The binder covers a largely nonpolar surface on a nitrogen fixation protein from Chamaesiphon. Strands and short helices supply its hydrophobic centre, and proline-containing loops and a few charged side chains form the rim.

Target sequence: MVLDRQSTKASKSLMCPSADAEMSGSVIFGIVVGTPEEPHVVHLDRVKPIPPELLALDAPVKPAEMFRIAATCIENGCAHFDGAKCRLTARIVDGLPTVTDRLPACAIRATCRWWYQEGAAACLRCQQVVRDNYVASEELIDAIDPSVYED

Starting binder: NKIKRLVKRLFKFLKKNLGFSKEQLRIIMFKIGFKAIIKDLLGDENSDLFKEIFSEENFEEILQ

Folding the sequences together gives this model.
Amino acid sequence: MVLDRQSTKASKSLMCPSADAEMSGSVIFGIVVGTPEEPHVVHLDRVKPIPPELLALDAPVKPAEMFRIAATCIENGCAHFDGAKCRLTARIVDGLPTVTDRLPACAIRATCRWWYQEGAAACLRCQQVVRDNYVASEELIDAIDPSVYED
Amino acid sequence: NKIKRLVKRLFKFLKKNLGFSKEQLRIIMFKIGFKAIIKDLLGDENSDLFKEIFSEENFEEILQ
């Protein structure tokens, strides 16, 4: 008999830092600031869980338009996941310029999939990644487009 | 004035339930304003409504 608690301790859930509010375990860890042409994210000191009531509000903007959201990485349920690793964080590191010269403070770093796989290289680029932006750079569009995995 | 009511409801929720500060809500107010500009610059009515919502006086009223 395998002890369930010991298996759980050996298998940690990692967080995707590029998530939507409807995803499991969703939390806000940043606010989207700047212009639509030059958006960036300011990190919060601590995460804020997203209550179901926020999703039910008839608001003039969606949560992902206002906030940077993290949620449980769904691994093989995600188009970016290749069975072992998230390909999105690698494409962020390869395809986007750094936007800071110092590791930013981050409330989700300890459990972040991108930190786990790419370390600081991802973090130096992370704050330009905005999931729902009206005008995005071609580099960002290309990096986040999962259609590149389809043949 | 429908947009003003929706923003007021959203900000009341964000302040009370998620603890967002006045400064953080001001940032979100700007984000709402940019969305309105991008989606609906064609009518004078929408431009006037956006200016009404985006004013400092209205922001203070929304937070009351």

At the start, binder helix 1 runs along the target from K48 to P60. Binder L10, L14, F20 and I28 gather around target M66 and F67, while binder helix 3 reaches target P36, E65 and Y134. All structures and outcomes here come from computation, and none has been measured. Each round alters the baseline, meaning the best design so far.

## Round 1: position 31

With K31->L, predicted binding is unchanged. In the loop after binder helix 2, the lysine lies against target V32 and E65, whereas leucine keeps only V32. Binder K35 also loses its hydrogen bond to the target P60 backbone. Neither lost contact seems essential, and the starting design remains the baseline.

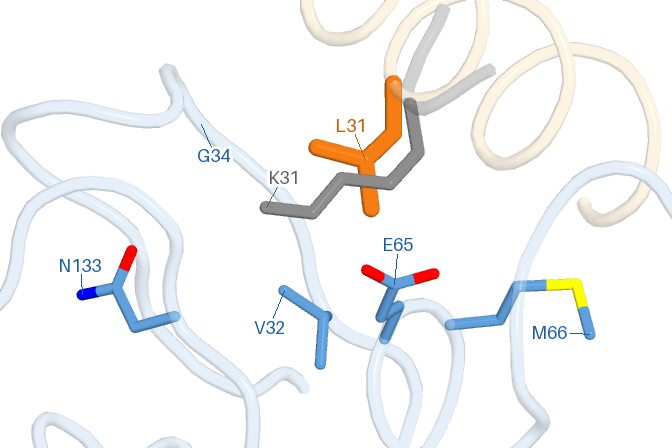
K31->L near target V32, G34 and E65, with the old side chain gray, the new one orange and target residues blue. In every panel, a dashed line is a polar contact in that particular model; the description keeps to bonds found in a majority of the models.

## Round 2: positions 20 and 34

Together, F20->K and F34->L sharply reduce predicted binding. Binder F20, in the loop after helix 1, normally nestles among target I28, I31, K48 and F67, and F34 in helix 3 meets target T35 and P36. The variant cannot be placed reliably. A charge in the greasy site around F20 is a plausible cause, though the changes are not separated.

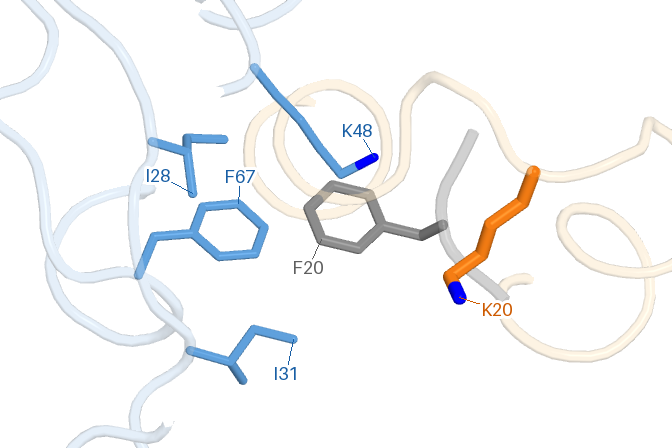
F20->K overlaid on the baseline complex, with target I28, I31, K48 and F67.

## Round 3: position 13

F13->N leaves predicted binding unchanged. The helix 1 phenylalanine covers target P51, E53, L54 and L57; asparagine instead hydrogen-bonds to E53. The binder shifts, its L6 sliding from target D58 and P60 to E53, A56 and L57. The new contacts may offset the lost ring, but the change is not kept.

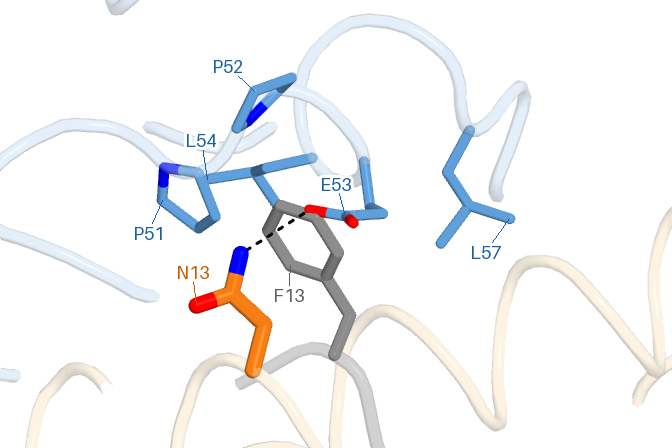
F13->N beside target P51, E53, L54 and L57.

## Round 4: position 13 again

For F13->L, predicted binding is again about the same. Leucine retains target E53 and L54 but misses P51 and L57, while binder L10 picks up L57. This site apparently does not require an aromatic ring. The baseline keeps F13.

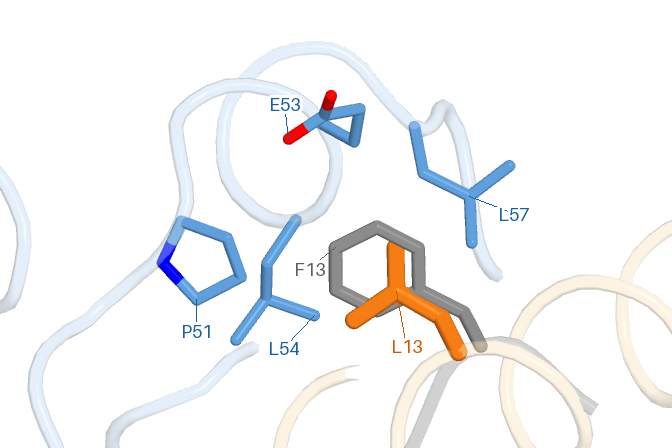
F13->L beside target P51, E53, L54 and L57.

## Round 5: positions 14 and 31

Pairing L14->Y with K31->R reduces predicted binding. In the baseline, L14 of helix 1 rests on target F67, and binder K31 on target V32 and E65. The variant's placement is too uncertain to assign contacts. Tyrosine may be too large or polar beside F67, but the arginine could also contribute.

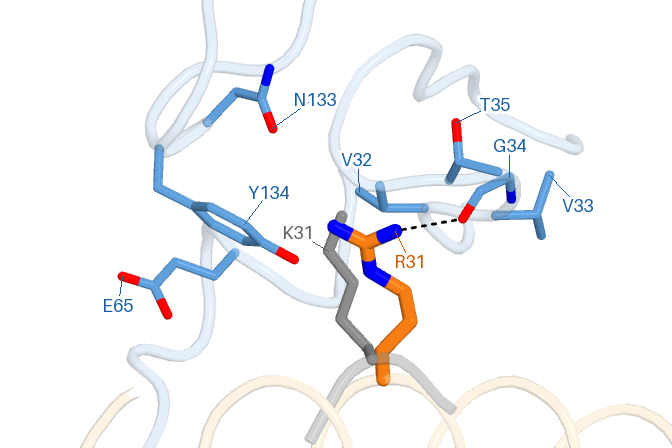
K31->R near target V32, G34, E65 and Y134.

## Round 6: positions 14 and 20

With L14->K and F20->W, predicted binding is greatly reduced. Both original side chains contact target F67, and the variant has no trustworthy bound arrangement. Burying an amine or crowding in a larger ring could each disturb this hydrophobic centre.

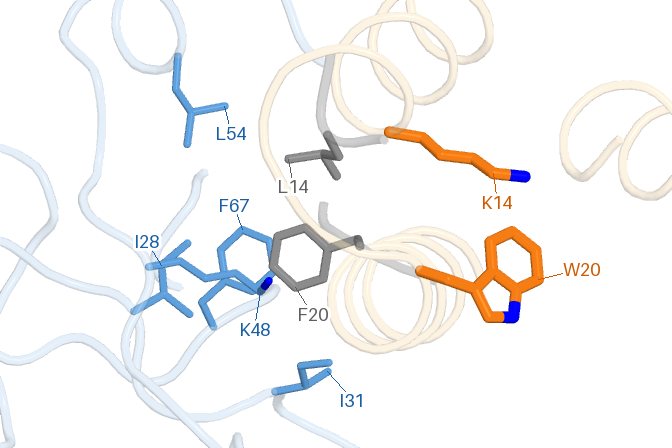
F20->W and L14->K overlaid on the baseline complex, with target I28, I31, K48, L54 and F67.

## Round 7: position 6

L6->K improves predicted binding. Near the start of helix 1, leucine merely leans on target D58 and P60, whereas lysine forms a salt bridge with D58. A positive charge seems a better partner for this acidic edge, and the variant becomes the baseline.

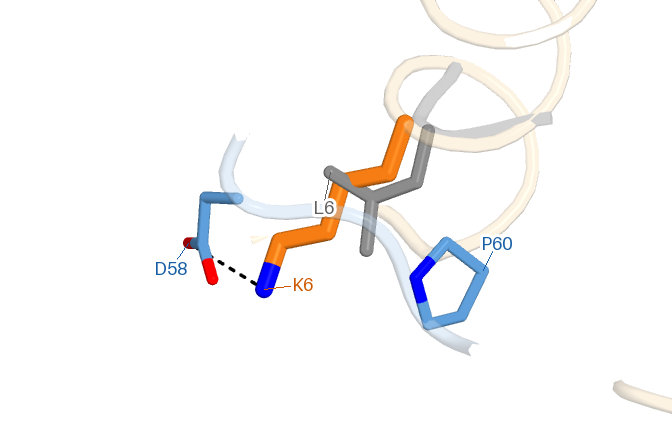
L6->K beside target D58 and P60.

## Round 8: position 31 again

After K31->I, predicted binding is unchanged. In this baseline the loop lysine contacts only target V32, and isoleucine does the same. As with leucine earlier, a more hydrophobic side chain appears to add nothing, so binder K31 stays.

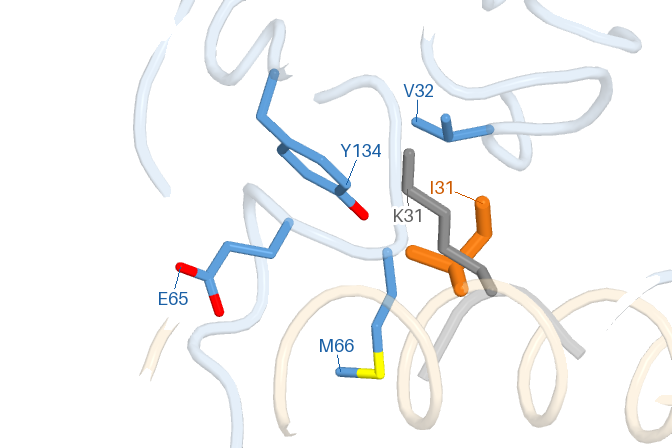
K31->I near target V32, E65, M66 and Y134, with the old binder superposed on the new.

## Round 9: positions 3, 6, 20 and 34

The combination I3->F, K6->V, F20->Y and F34->N strongly reduces predicted binding. No dependable complex emerges, so only the old contacts offer clues. Binder I3 has no steady partner, but valine cannot preserve K6's salt bridge to target D58. Tyrosine brings a hydroxyl toward target I28, I31, L44 and F67, and asparagine removes the ring lying on target P36. Any of these could hurt.

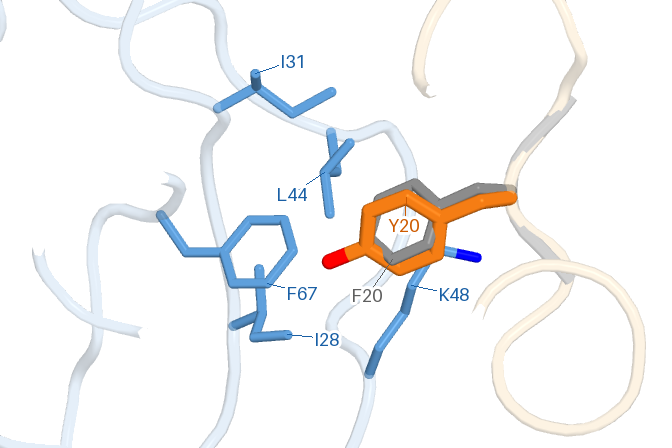
F20->Y overlaid on the baseline complex, with target I28, I31, L44, K48 and F67.

## Round 10: positions 32 and 37

With I32->S and I37->R, predicted binding is greatly improved. Binder loop residue 32 gives up target V61 and M66, and as serine only grazes target V32 through G34. Position 37 in helix 3, previously without a steady contact, now lays arginine against V61 and forms a salt bridge with target E65.

The binder also shifts, gaining backbone hydrogen bonds from its G19 to target K48 and its K31 to target G34, while losing packing on target I31 and V33. The charge pair, the resettled loop or both may be responsible. Both changes are carried forward.

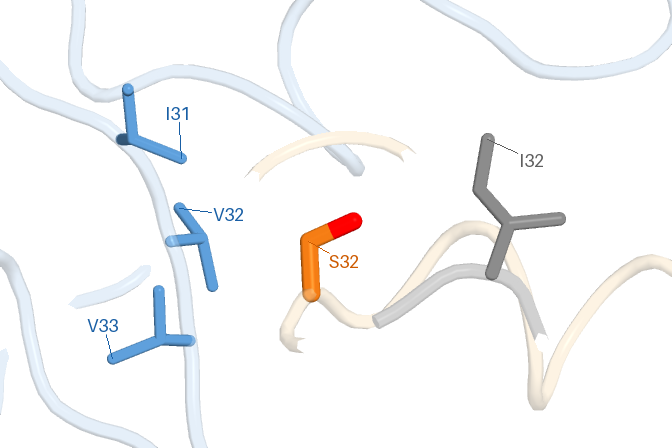
I32->S near target I31, V32 and V33, with the old binder superposed on the new.

## Round 11: positions 18 and 19

L18->I and G19->R together leave predicted binding unchanged. At the end of helix 1, isoleucine keeps target P51 and trades a backbone hydrogen bond to target K48 for packing against target I28 and K48. Arginine in the adjoining loop simply repeats glycine's backbone bond to K48. Neither is adopted.

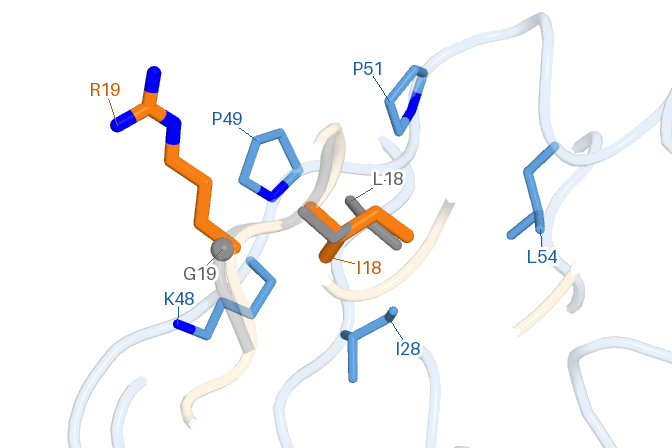
L18->I and G19->R beside target I28, K48 and P51.

## Round 12: positions 10, 13, 20 and 40

When L10->K, F13->Y, F20->Y and D40->E are combined, predicted binding is much reduced. Binder positions 10 and 13 keep their neighbours, but that puts a lysine among nonpolar target L57, A59 and M66. Binder Y20 holds only target K48, losing I28, L44 and F67, and E40 in helix 3 loses the aspartate's hydrogen bond to target Y134. Damage to the hydrophobic centre seems likely, although no single change can be blamed.

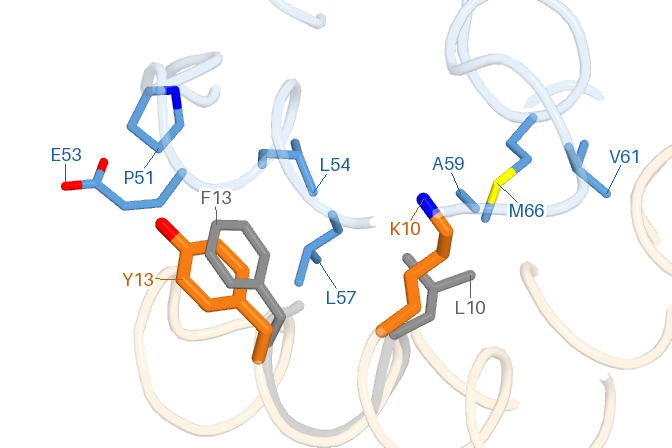
F13->Y and L10->K with target P51, L54, L57, A59 and M66.

## Round 13: position 27

I27->V makes no real difference to predicted binding. Either side chain in helix 2 only brushes target I31 and V33, so there is probably little to lose by trimming it. The baseline stands.

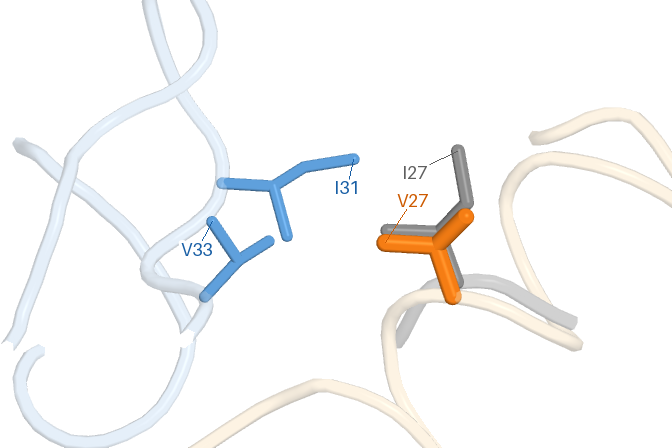
I27->V beside target I31 and V33.

## Round 14: positions 10 and 14

L10->F plus L14->F reduces predicted binding. Both helix 1 rings retain the leucines' partners, with F10 adding target P60 and F14 adding target M66, while binder R9 loses target L57. These contacts do not readily explain the decline; the rings may be too bulky for the helix to seat well.

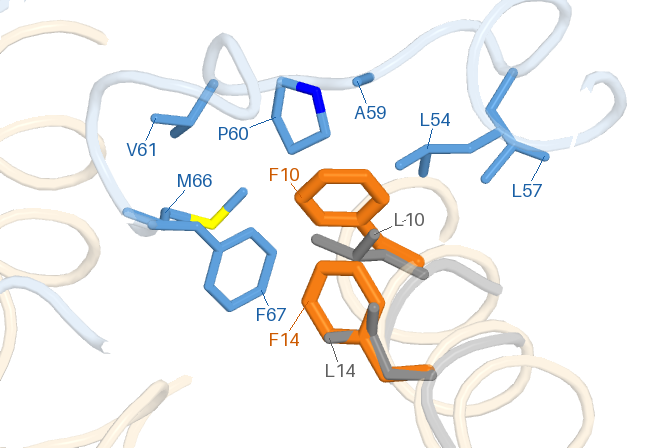
L10->F and L14->F with target L57, A59, P60, M66 and F67.

## Round 15: positions 6, 27, 33 and 41

Taken together, K6->R, I27->R, G33->P and L41->D improve predicted binding. Binder R6 keeps the salt bridge to target D58 and adds hydrogen bonds to the backbone of D58 and A59. At the start of helix 3, where glycine only skimmed target V32, proline fits against target V32, V33, G34 and P36 and may stiffen the turn.

Binder R27 remains marginal, and D41 largely gives up the leucine's contact with target P60, which binder I3 and L10 now reach. R6 and P33 look the likeliest contributors, but neither is tested alone. All four changes enter the baseline.

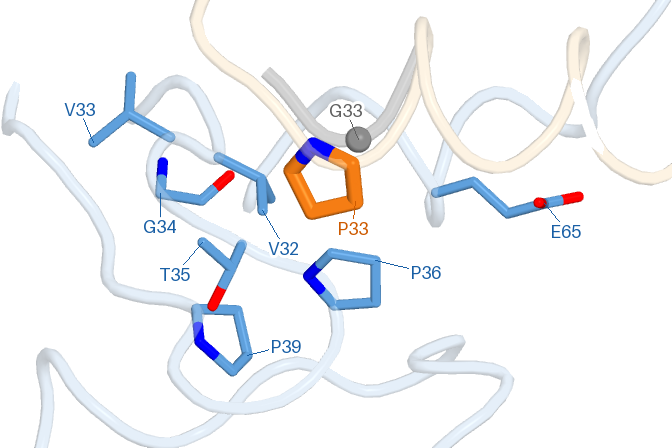
G33->P beside target V32, V33, G34 and P36.

## Round 16: positions 6, 30, 31 and 50

With R6->L, F30->K, K31->R and F50->Y, predicted binding is heavily reduced. Leucine still touches target D58 and P60 but loses the salt bridge and hydrogen bonds, consistent with the preference for charge in round 7. Binder R31 preserves the backbone bond to target G34. Binder positions 30 and 50, in helices 2 and 4, have no steady target contact before or after, so any effect may come through the binder's own fold.

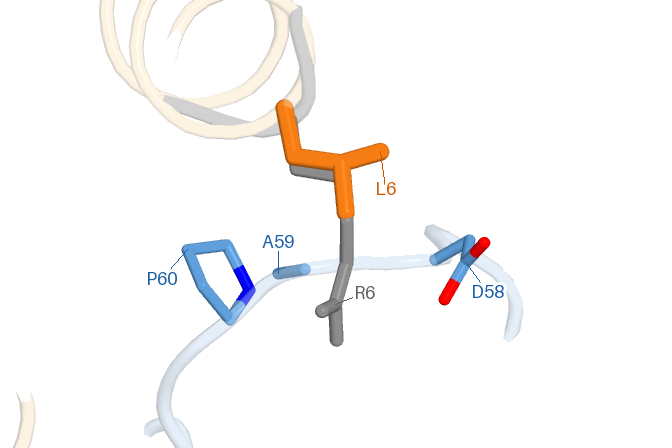
R6->L beside target D58, A59 and P60.

## Round 17: positions 24 and 41

Q24->K with D41->K leaves predicted binding essentially unchanged. Binder K24 in helix 2 settles onto target I31 and L44, and K41 hydrogen-bonds to the target P60 backbone, where the old residues made only glancing contact. Meanwhile binder I3 loses P60, and binder P33 loses target V33 and G34. Gains and losses may cancel, and neither change is kept.

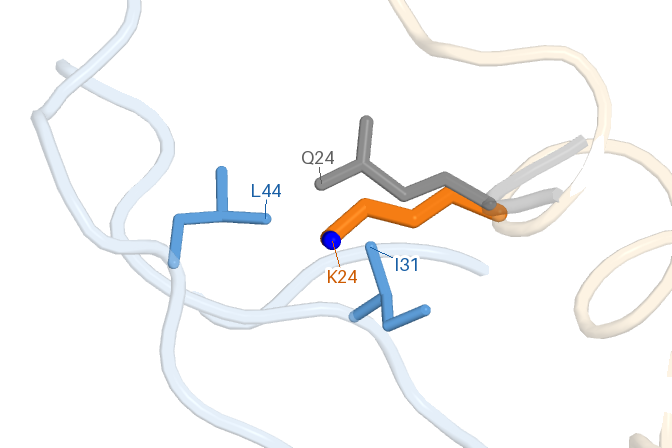
Q24->K beside target I31 and L44.

## The resulting design

The best design is that of round 15, with predicted binding greatly improved over the start. It carries L6->R, I27->R, I32->S, G33->P, I37->R and L41->D.

Final binder: NKIKRRVKRLFKFLKKNLGFSKEQLRRIMFKSPFKARIKDDLGDENSDLFKEIFSEENFEEILQ

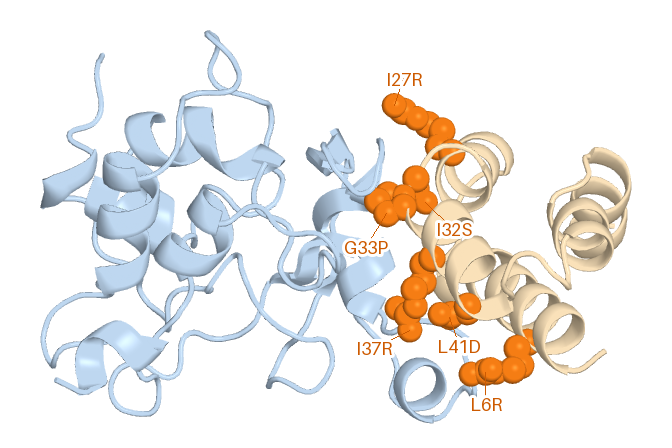
The final complex, with the target pale blue, the binder pale orange and side chains that differ from the start as orange spheres.

## What this target wants

The predictions favor a closely fitted hydrophobic centre, with binder L10, L14, F20 and I28 covering the patch around target M66 and F67. Every variant placing a charged, more polar or larger residue at binder position 10, 14 or 20 fares worse, so these are substitutions to avoid, though each came with other changes.

At the rim, the predictions favor long, positive side chains facing acids: lysine or arginine at binder position 6 for target D58, and arginine at 37 for target E65. Only the lysine's benefit is shown in isolation. Small residues near target V32 through P36, namely binder S32 and P33, also belong to improved combinations, and binder F34 and I38 cover target P60 while D40 hydrogen-bonds to target Y134.

Binder positions 13, 27 and 31 tolerate the single changes tried without benefiting. Adding contacts is not enough to improve predicted binding; the favored designs preserve the nonpolar centre and complement the charge and backbone around it.